User: What is the target, and where is the site?

Reply: It is a SAM-dependent methyltransferase from Ilyobacter, possibly just one domain. The site is mostly helical, with hydrophobic and aromatic side chains bordered by charged ones.

User: Here are the sequences.

Target: MTEKEILEKTVAFLEELGKKAGNMMPGDQRKYLARYSIGSMESLRRFWKYKKKQLDDIKGGQCGRFGPKRKSSS

Starting minibinder: SNEEAREIVSLIIEAREKTDSPELENIFELMMFILIYISDGELEPAEKVIKRLEREVKKSNIPPEVRRLIERAIKLLKEMLEKKKSQ

This is the structural model for those sequences.
Amino acid sequence: MTEKEILEKTVAFLEELGKKAGNMMPGDQRKYLARYSIGSMESLRRFWKYKKKQLDDIKGGQCGRFGPKRKSSS
Amino acid sequence: SNEEAREIVSLIIEAREKTDSPELENIFELMMFILIYISDGELEPAEKVIKRLEREVKKSNIPPEVRRLIERAIKLLKEMLEKKKSQ
């Protein structure tokens, strides 16, 4: 797979996971997200946005002009 | 190394798309996040999720042929993580 194809699959995966987690009761949702070291639906959505932006940058034909933001500290 | 990493990622993505088993689905979802974390340089979350993956595989009831494949994938994920740590 190309980098673009991998990102497309990654974005699709995060969307599926968000849909699955969004259908869970809050206690179950928290346990499910914790499996992936994700603290909340907000964190999952932010992670999805980050990957989506990476995909959009590749689709725009750019050579990675902007670096990813670091969010690992929180 | 980039080609090797891309091959592993492709294998995991394809396996997840073909799986109908809830146990296997859970295992591949963990693998997807490990790959994402390694790719982004988030080494501590990657280690945490690898530990959870190993525990889930150990207690799973999956066919021996499939178990061997998953254990090989875990070994490759650990090698990718260790390589990333060394850089």
């Amino acid at each position: 797979m190309t980098e673009k194809e991998i990102l497309e699959k990654t974005v699709a995966f995060l969307e599926e996971l968000g849909k699955k987690a969004g259908n869970m009761m809050p206690g179950d949702q928290r346990k499910y997200l914790a499996r992936y070291s994700i603290g909340s639906m907000e964190s999952l959505r932010r992670f999805w946005k980050y990957k989506k932006k990476q995909l959009d940058d590749i689709k725009g034909g750019q050579c990675g002009r902007f670096g990813p933001k670091r969010k690992s500290s929180s | 190394s980039n080609e090797e990493a891309r091959e592993i990622v492709s294998l995991i993505i394809e396996a997840r798309e073909k799986t109908d088993s809830p146990e296997l689905e859970n295992i591949f979802e963990l693998m997807m996040f490990i790959l994402i974390y390694i790719s982004d340089g988030e080494l501590e979350p990657a280690e945490k999720v690898i530990k959870r993956l190993e525990r889930e595989v150990k207690k799973s009831n999956i066919p021996p042929e499939v178990r061997r494949l998953i254990e090989r994938a875990i070994k490759l994920l650990k090698e990718m993580l260790e390589k990333k740590k060394s850089q």

How should I read the comparisons?

Reply: Every structure and outcome here is computed, and none is measured in an assay. Each mutant of the binder is compared with the template, the best design so far.

User: Take p.Ile36Leu. In helix 2, Ile36 lies against target Thr10, Phe13, Leu14 and Phe47.

Reply: Predicted binding is weaker, so the template stays. Leucine keeps target Leu14 and Phe47 and reaches Lys51, but leaves Thr10 and Phe13. Its different branching may fit less well here.

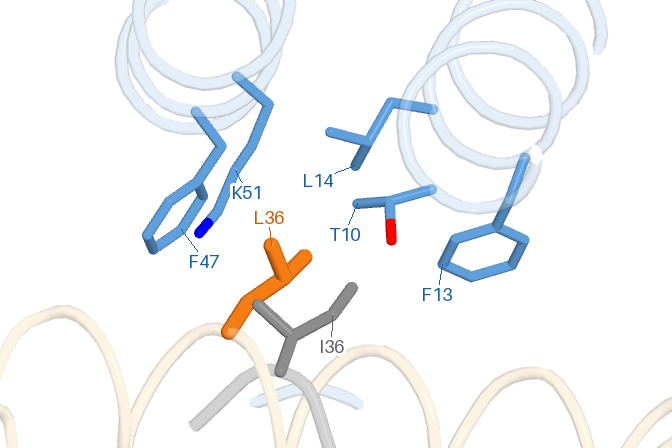
p.Ile36Leu near target Thr10, Phe13, Leu14, Phe47 and Lys51, with the old side chain gray, the new one orange and the target blue. In every panel, a dashed line is a polar contact in that particular model; the text goes by what most predictions agree on, which may be fewer bonds.

User: What about p.Ile13Glu, p.Leu30Gly and p.Ser39Gln together? Ile13, in helix 1, contacts target Met1, Ile6 and Lys9. In helix 2, Leu30 meets target Tyr36 and Ser39 grazes Lys51.

Reply: This mutant ranks higher and becomes the template. Glu13 forms a salt bridge with target Lys9, while Gly30 and Gln39 make only faint contact. Binder Asn26 gains a backbone hydrogen bond with target Tyr36, though binder Arg16 loses its contacts. Charge pairing and extra room may both help, but neither is isolated.

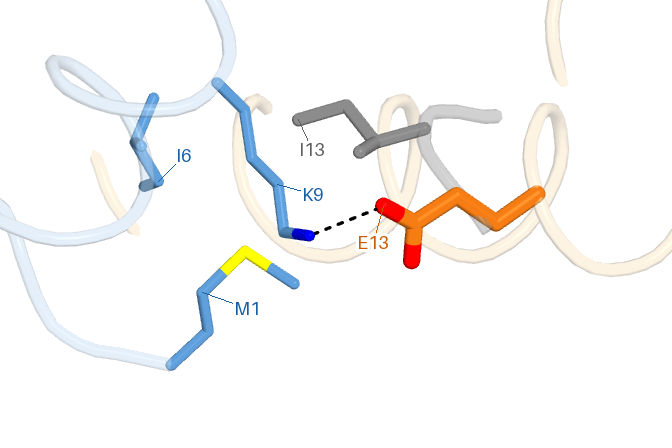
p.Ile13Glu beside target Met1, Ile6 and Lys9.

User: And p.Glu17Ser? In this template, Glu17 of helix 1 has no lasting target contact.

Reply: Predicted affinity is about the same, and the template stands. Serine makes no lasting contact either, which probably explains it.

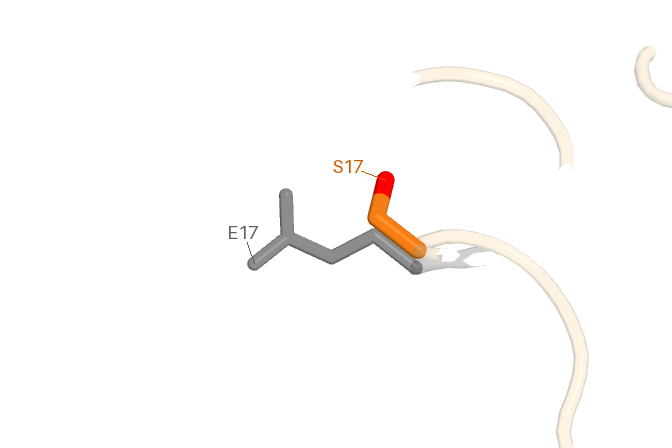
p.Glu17Ser, with no target residue close enough to draw.

User: How does p.Tyr37Leu fare? Tyr37, in helix 2, hydrogen-bonds to the backbone of target Tyr36 and Ser37 and rests against Phe47.

Reply: It is predicted to impair binding severely. Leucine still meets target Phe47, but its hydrocarbon side chain cannot make those hydrogen bonds, a likely part of the cost.

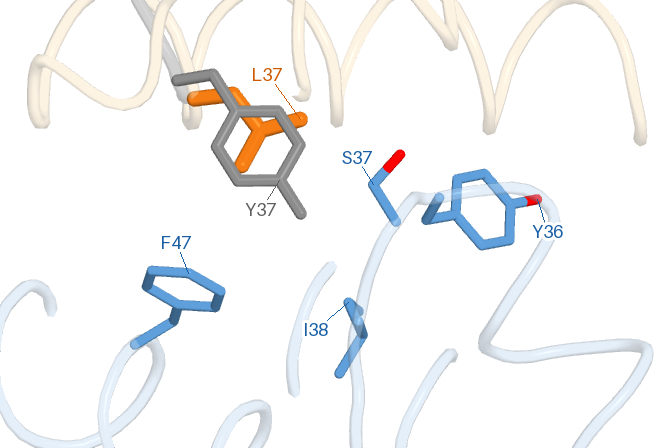
p.Tyr37Leu near target Tyr36, Ser37, Ile38 and Phe47.

User: Consider p.Gly30Val, where glycine just brushes target Tyr36.

Reply: The mutant ranks far lower, and the model cannot place it reliably. A branched side chain may crowd the approach to target Tyr36.

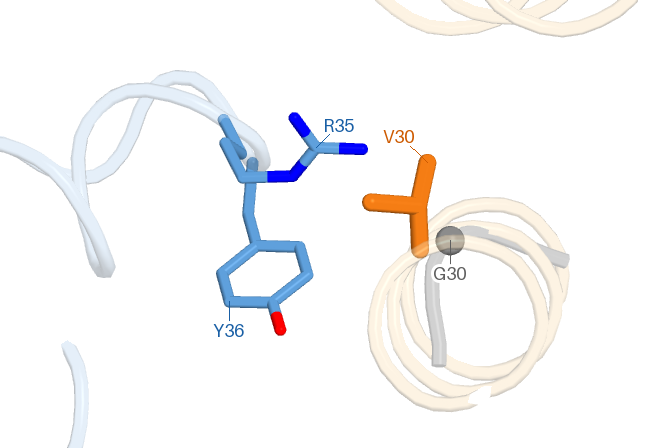
p.Gly30Val beside target Arg35 and Tyr36.

User: What of p.Phe33Leu with p.Ile36Thr? Phe33, in helix 2, sits among target Phe13, Leu14, Leu17, Tyr36, Ile38 and Leu44. Ile36 touches target Thr10, Phe13, Leu14 and Phe47.

Reply: By the model, this mutant is much less likely to bind, and no dependable complex emerges. Losing a ring and adding a hydroxyl probably leaves the hydrophobic patch poorly filled, though the effects cannot be separated.

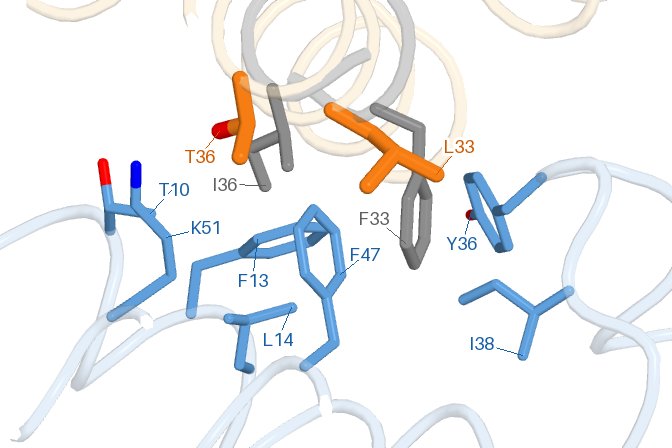
p.Phe33Leu and p.Ile36Thr among target Thr10, Phe13, Leu14, Tyr36, Ile38, Phe47 and Lys51.

User: Does p.Arg6Lys matter? Arg6, in helix 1, hydrogen-bonds to the backbone of target Met1 and touches Met1 and Ile6.

Reply: Predicted binding is essentially unchanged, so arginine stays. Lysine keeps those contacts and adds target Thr2. Either long, positive side chain seems adequate.

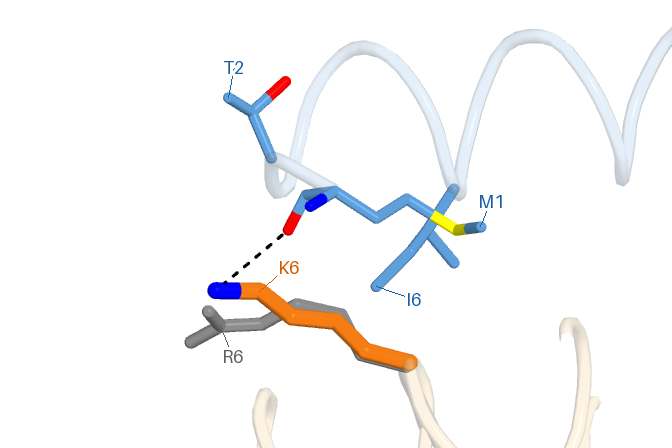
p.Arg6Lys beside target Met1, Thr2 and Ile6.

User: And p.Tyr37Lys, replacing the tyrosine that links the target's Tyr36 and Ser37 backbone with Phe47?

Reply: Predicted affinity falls sharply, and the binding position becomes uncertain. Lysine can donate hydrogen bonds, but a flexible, charged chain may be a poor substitute for a ring.

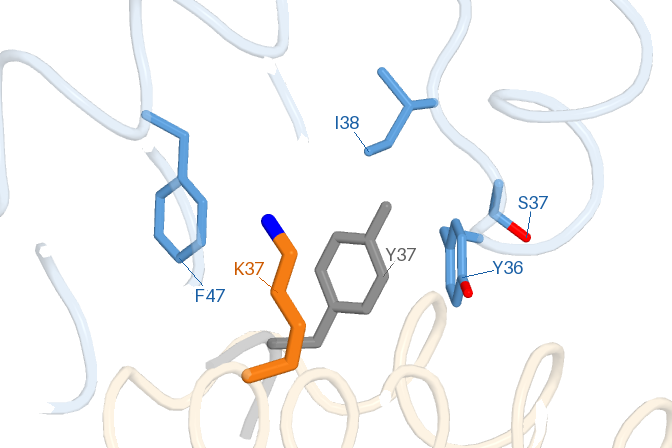
p.Tyr37Lys near target Tyr36, Ser37, Ile38 and Phe47.

User: How about p.Tyr37Arg, at that same tyrosine?

Reply: It ranks far lower. Arginine keeps the backbone hydrogen bonds and the contact with target Phe47, so those alone are not enough. Binder Ile36 loses target Phe47 and binder Glu29 loses Leu17, suggesting that arginine's length or charge disturbs the surrounding fit.

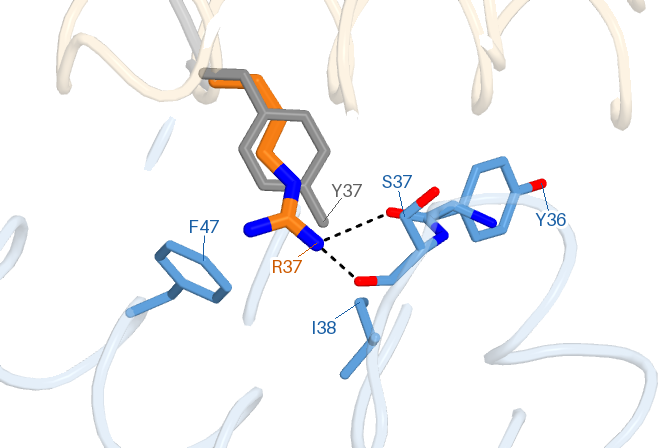
p.Tyr37Arg near target Tyr36, Ser37, Ile38 and Phe47.

User: What happens with p.Arg52Phe? Arg52, in helix 3, lies alongside target Arg35.

Reply: It is predicted to improve binding and joins the template. Phenylalanine touches target Arg35 and Tyr36, although binder Glu56 loses its salt bridge to Arg35. A ring can lie against arginine without repelling it, which plausibly outweighs that loss.

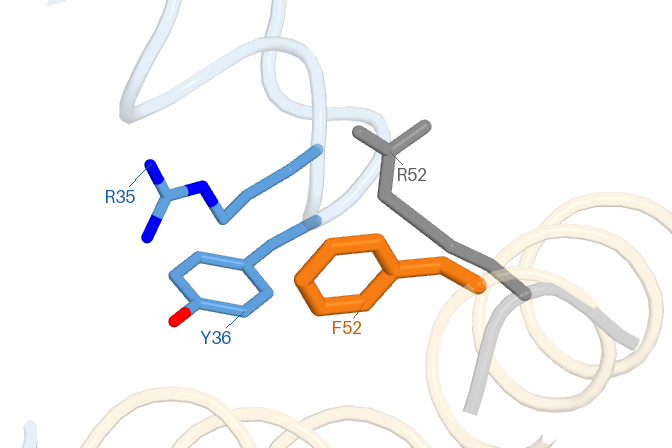
p.Arg52Phe beside target Arg35 and Tyr36.

User: Take p.Tyr37His with p.Glu42Lys. Tyr37 bonds to the backbone of target Tyr36 and Ser37 and touches Ser37 and Phe47. Glu42, in a loop, has no persistent contact.

Reply: Predicted binding is stronger, and both carry forward. His37 preserves tyrosine's contacts, perhaps because it too is a hydrogen-bonding ring, while Lys42 makes no steady contact. Binder Gln39 now hydrogen-bonds to target Lys51, Asp40 trades Lys51 for Phe47, and Phe52 leaves Tyr36. Neither mutation can take sole credit.

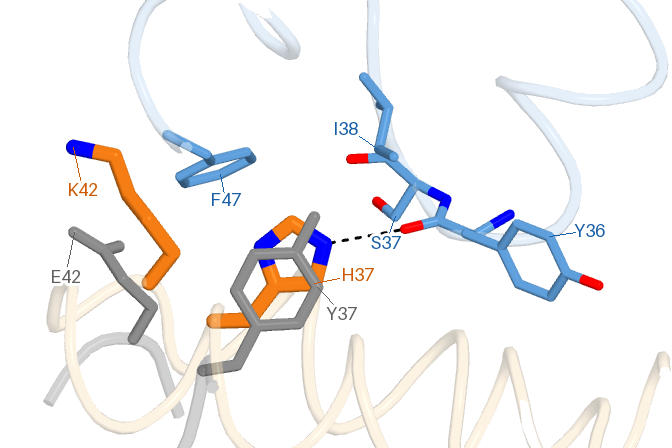
p.Tyr37His and p.Glu42Lys, with target Tyr36, Ser37, Ile38 and Phe47.

User: What about p.Glu25Gln, p.His37Asn and p.Val49Leu? Glu25, in helix 2, skims target Lys20. His37 holds the target backbone and Phe47, and Val49, in helix 3, meets target Tyr36.

Reply: Predicted affinity falls steeply. Gln25 has no stable contact, and Leu49 still meets target Tyr36. Asn37 keeps only its bond to the Tyr36 backbone, and binder Glu29 loses hold of that tyrosine. The missing ring is a plausible cause, but it is not isolated.

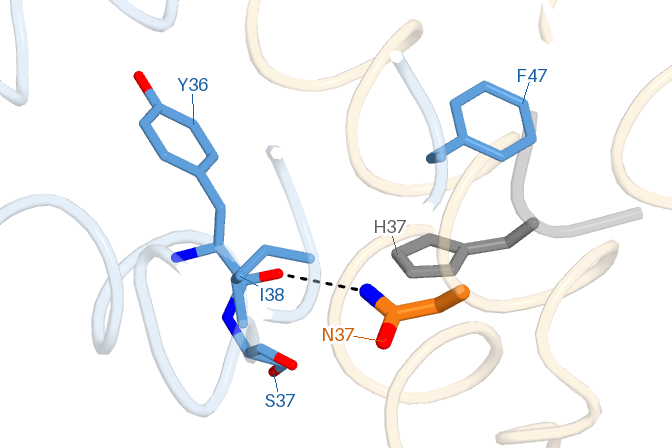
p.His37Asn near target Tyr36, Ser37, Ile38 and Phe47.

User: And p.His37Tyr, p.Gln39Phe and p.Phe52Leu? His37 has those same contacts, Gln39 hydrogen-bonds to target Lys51, and Phe52 leans on target Arg35.

Reply: This combination ranks lower. Tyr37 keeps target Tyr36 and Phe47 but loses Ser37, Phe39 touches Ile6 instead of Lys51, and Leu52 stays against Arg35. Lost hydrogen bonds may contribute, as may the missing ring at binder position 52.

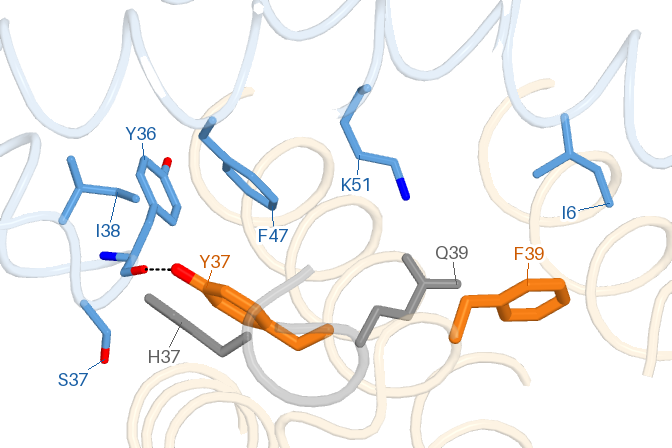
p.His37Tyr and p.Gln39Phe, with target Ile6, Tyr36, Ser37, Ile38, Phe47 and Lys51.

User: Consider p.Asn2Tyr, p.Met32Asp and p.Lys48Thr. Asn2, in helix 1, grazes target Glu3, and Lys48, in helix 3, grazes Ser37. Met32, in helix 2, covers target Thr10 and Phe13.

Reply: Predicted binding is far weaker, with no trustworthy placement. Asp32 is the likeliest cause, since it would put a charge against a largely nonpolar surface, but the others may contribute.

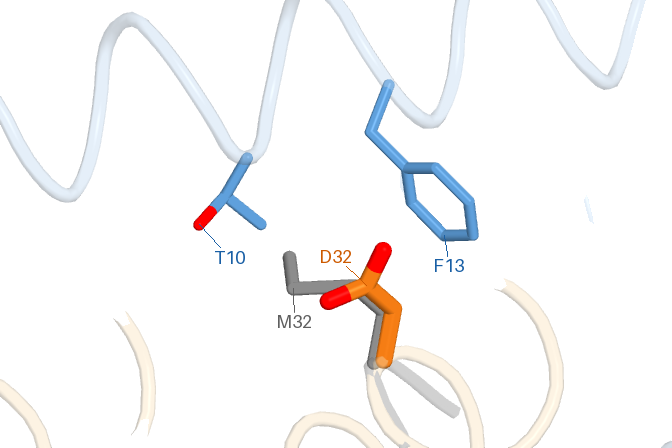
p.Met32Asp, laid onto the template's pose, beside target Thr10 and Phe13.

User: What does p.Asp40Glu do? Asp40, in helix 2, touches target Phe47.

Reply: The mutant ranks about level, so aspartate remains. The longer glutamate keeps target Phe47 and adds a salt bridge to Lys51. An exposed ion pair may be worth little against competing water.

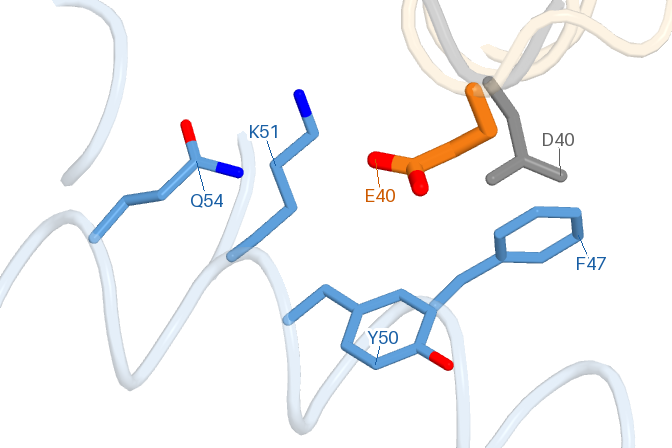
p.Asp40Glu near target Phe47, Tyr50, Lys51 and Gln54.

User: How about p.Gln39Asn, p.Pro45Ile and p.Phe52Lys? Gln39 bonds to target Lys51, Pro45 in helix 3 brushes target Ser37, and Phe52 lies against target Arg35.

Reply: The model makes this mutant much less likely to bind and finds no convincing arrangement. Lys52 could repel target Arg35, Asn39 may fall short of Lys51, and replacing proline could alter helix 3. Their shares are unknown.

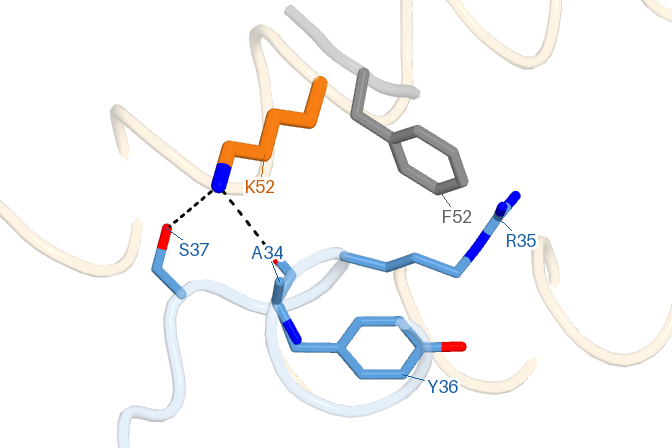
p.Phe52Lys near target Ala34, Arg35, Tyr36 and Ser37.

User: What about p.Ile36Leu on the present template? Ile36 still touches target Thr10, Phe13, Leu14 and Phe47.

Reply: Predicted affinity rises, and Leu36 enters the template. It meets target Leu14, Phe47 and Lys51, just as when it ranked lower, so its contacts do not explain the reversal. The intervening mutations, perhaps the neighboring His37, may change which shape fits.

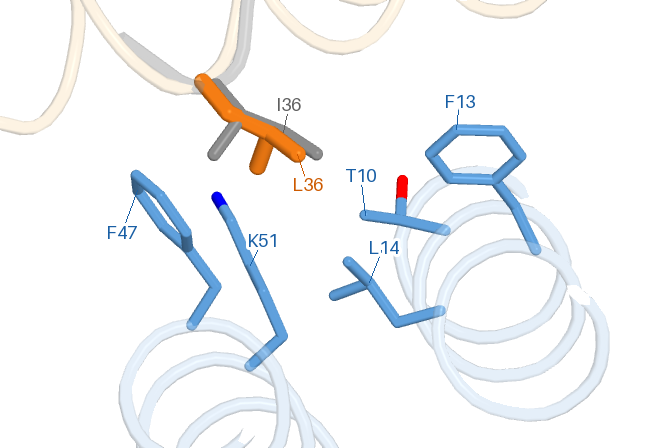
p.Ile36Leu among target Thr10, Phe13, Leu14, Phe47 and Lys51.

User: And p.Glu29Lys? Glu29, in helix 2, forms a salt bridge with target Lys20, hydrogen-bonds to Tyr32 and Tyr36, and touches Phe13, Leu17 and Tyr36.

Reply: It is predicted to impair binding greatly, leaving no reliable complex. Lysine would face a like charge and cannot accept the tyrosines' hydrogen bonds, so it probably dismantles this network.

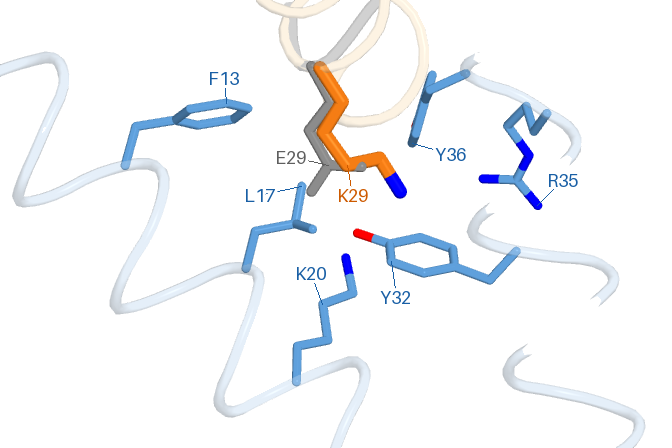
p.Glu29Lys, laid onto the template's pose, among target Phe13, Leu17, Lys20, Tyr32, Arg35 and Tyr36.

User: What of p.Gly30Leu with p.Leu36Ile? Gly30 scarcely meets target Tyr36, while Leu36 contacts target Leu14, Phe47 and Lys51.

Reply: The pair ranks far lower. Leu30 presses against target Tyr36, Ile36 regains Thr10 and Phe13 but leaves Lys51, and binder Glu29 loses target Leu17 and its bond to Tyr32. Restoring isoleucine undoes the preceding gain, and bulk at position 30 probably adds to the cost by displacing Glu29.

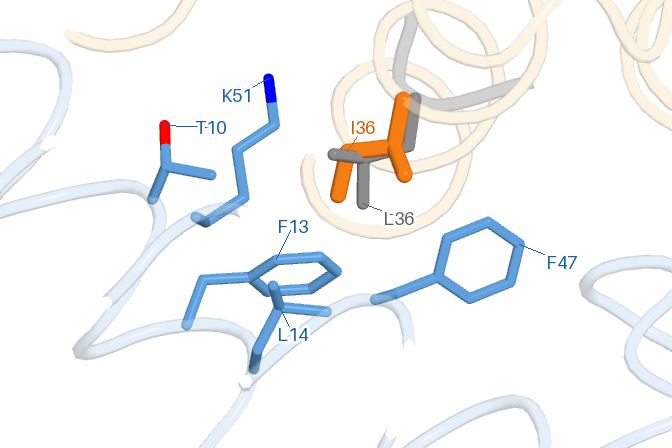
p.Leu36Ile among target Thr10, Phe13, Leu14, Phe47 and Lys51.

User: Which design is best overall?

Reply: The template carrying p.Ile13Glu, p.Leu30Gly, p.Ile36Leu, p.Tyr37His, p.Ser39Gln, p.Glu42Lys and p.Arg52Phe. It ranks far higher than the start, and its interface is predicted with confidence.

Final sequence: SNEEAREIVSLIEEAREKTDSPELENIFEGMMFILLHIQDGKLEPAEKVIKFLEREVKKSNIPPEVRRLIERAIKLLKEMLEKKKSQ

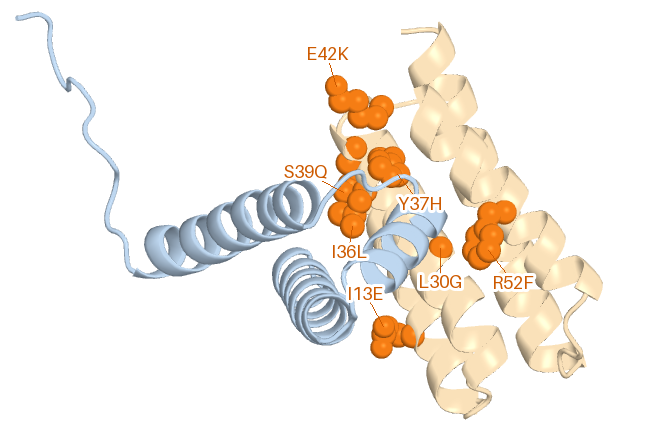
The final complex, with the target pale blue, the binder pale orange and side chains that differ from the start as orange spheres.

User: So what does this target want from a binder?

Reply: The predictions favor an interface carried by helix 2, with hydrophobic Met32, Phe33 and Leu36 covering the patch around target Phe13, Leu14 and Phe47. Leucine beats isoleucine at 36 only in the later template. Binder position 29 favors glutamate, facing target Lys20, Tyr32 and Tyr36, and position 30 favors glycine. At 37, a hydrogen-bonding ring, histidine or tyrosine, suits the target's Tyr36 and Ser37 backbone. At 52, phenylalanine suits target Arg35.

At the edges, binder Glu13 pairs with target Lys9 and Gln39 with Lys51, though neither is tested alone, while positions 6, 17 and 40 tolerate the substitutions tried. The predictions argue against a positive charge at 29, bulk at 30, non-aromatic residues at 37 and, less certainly, smaller or polar residues in the hydrophobic center.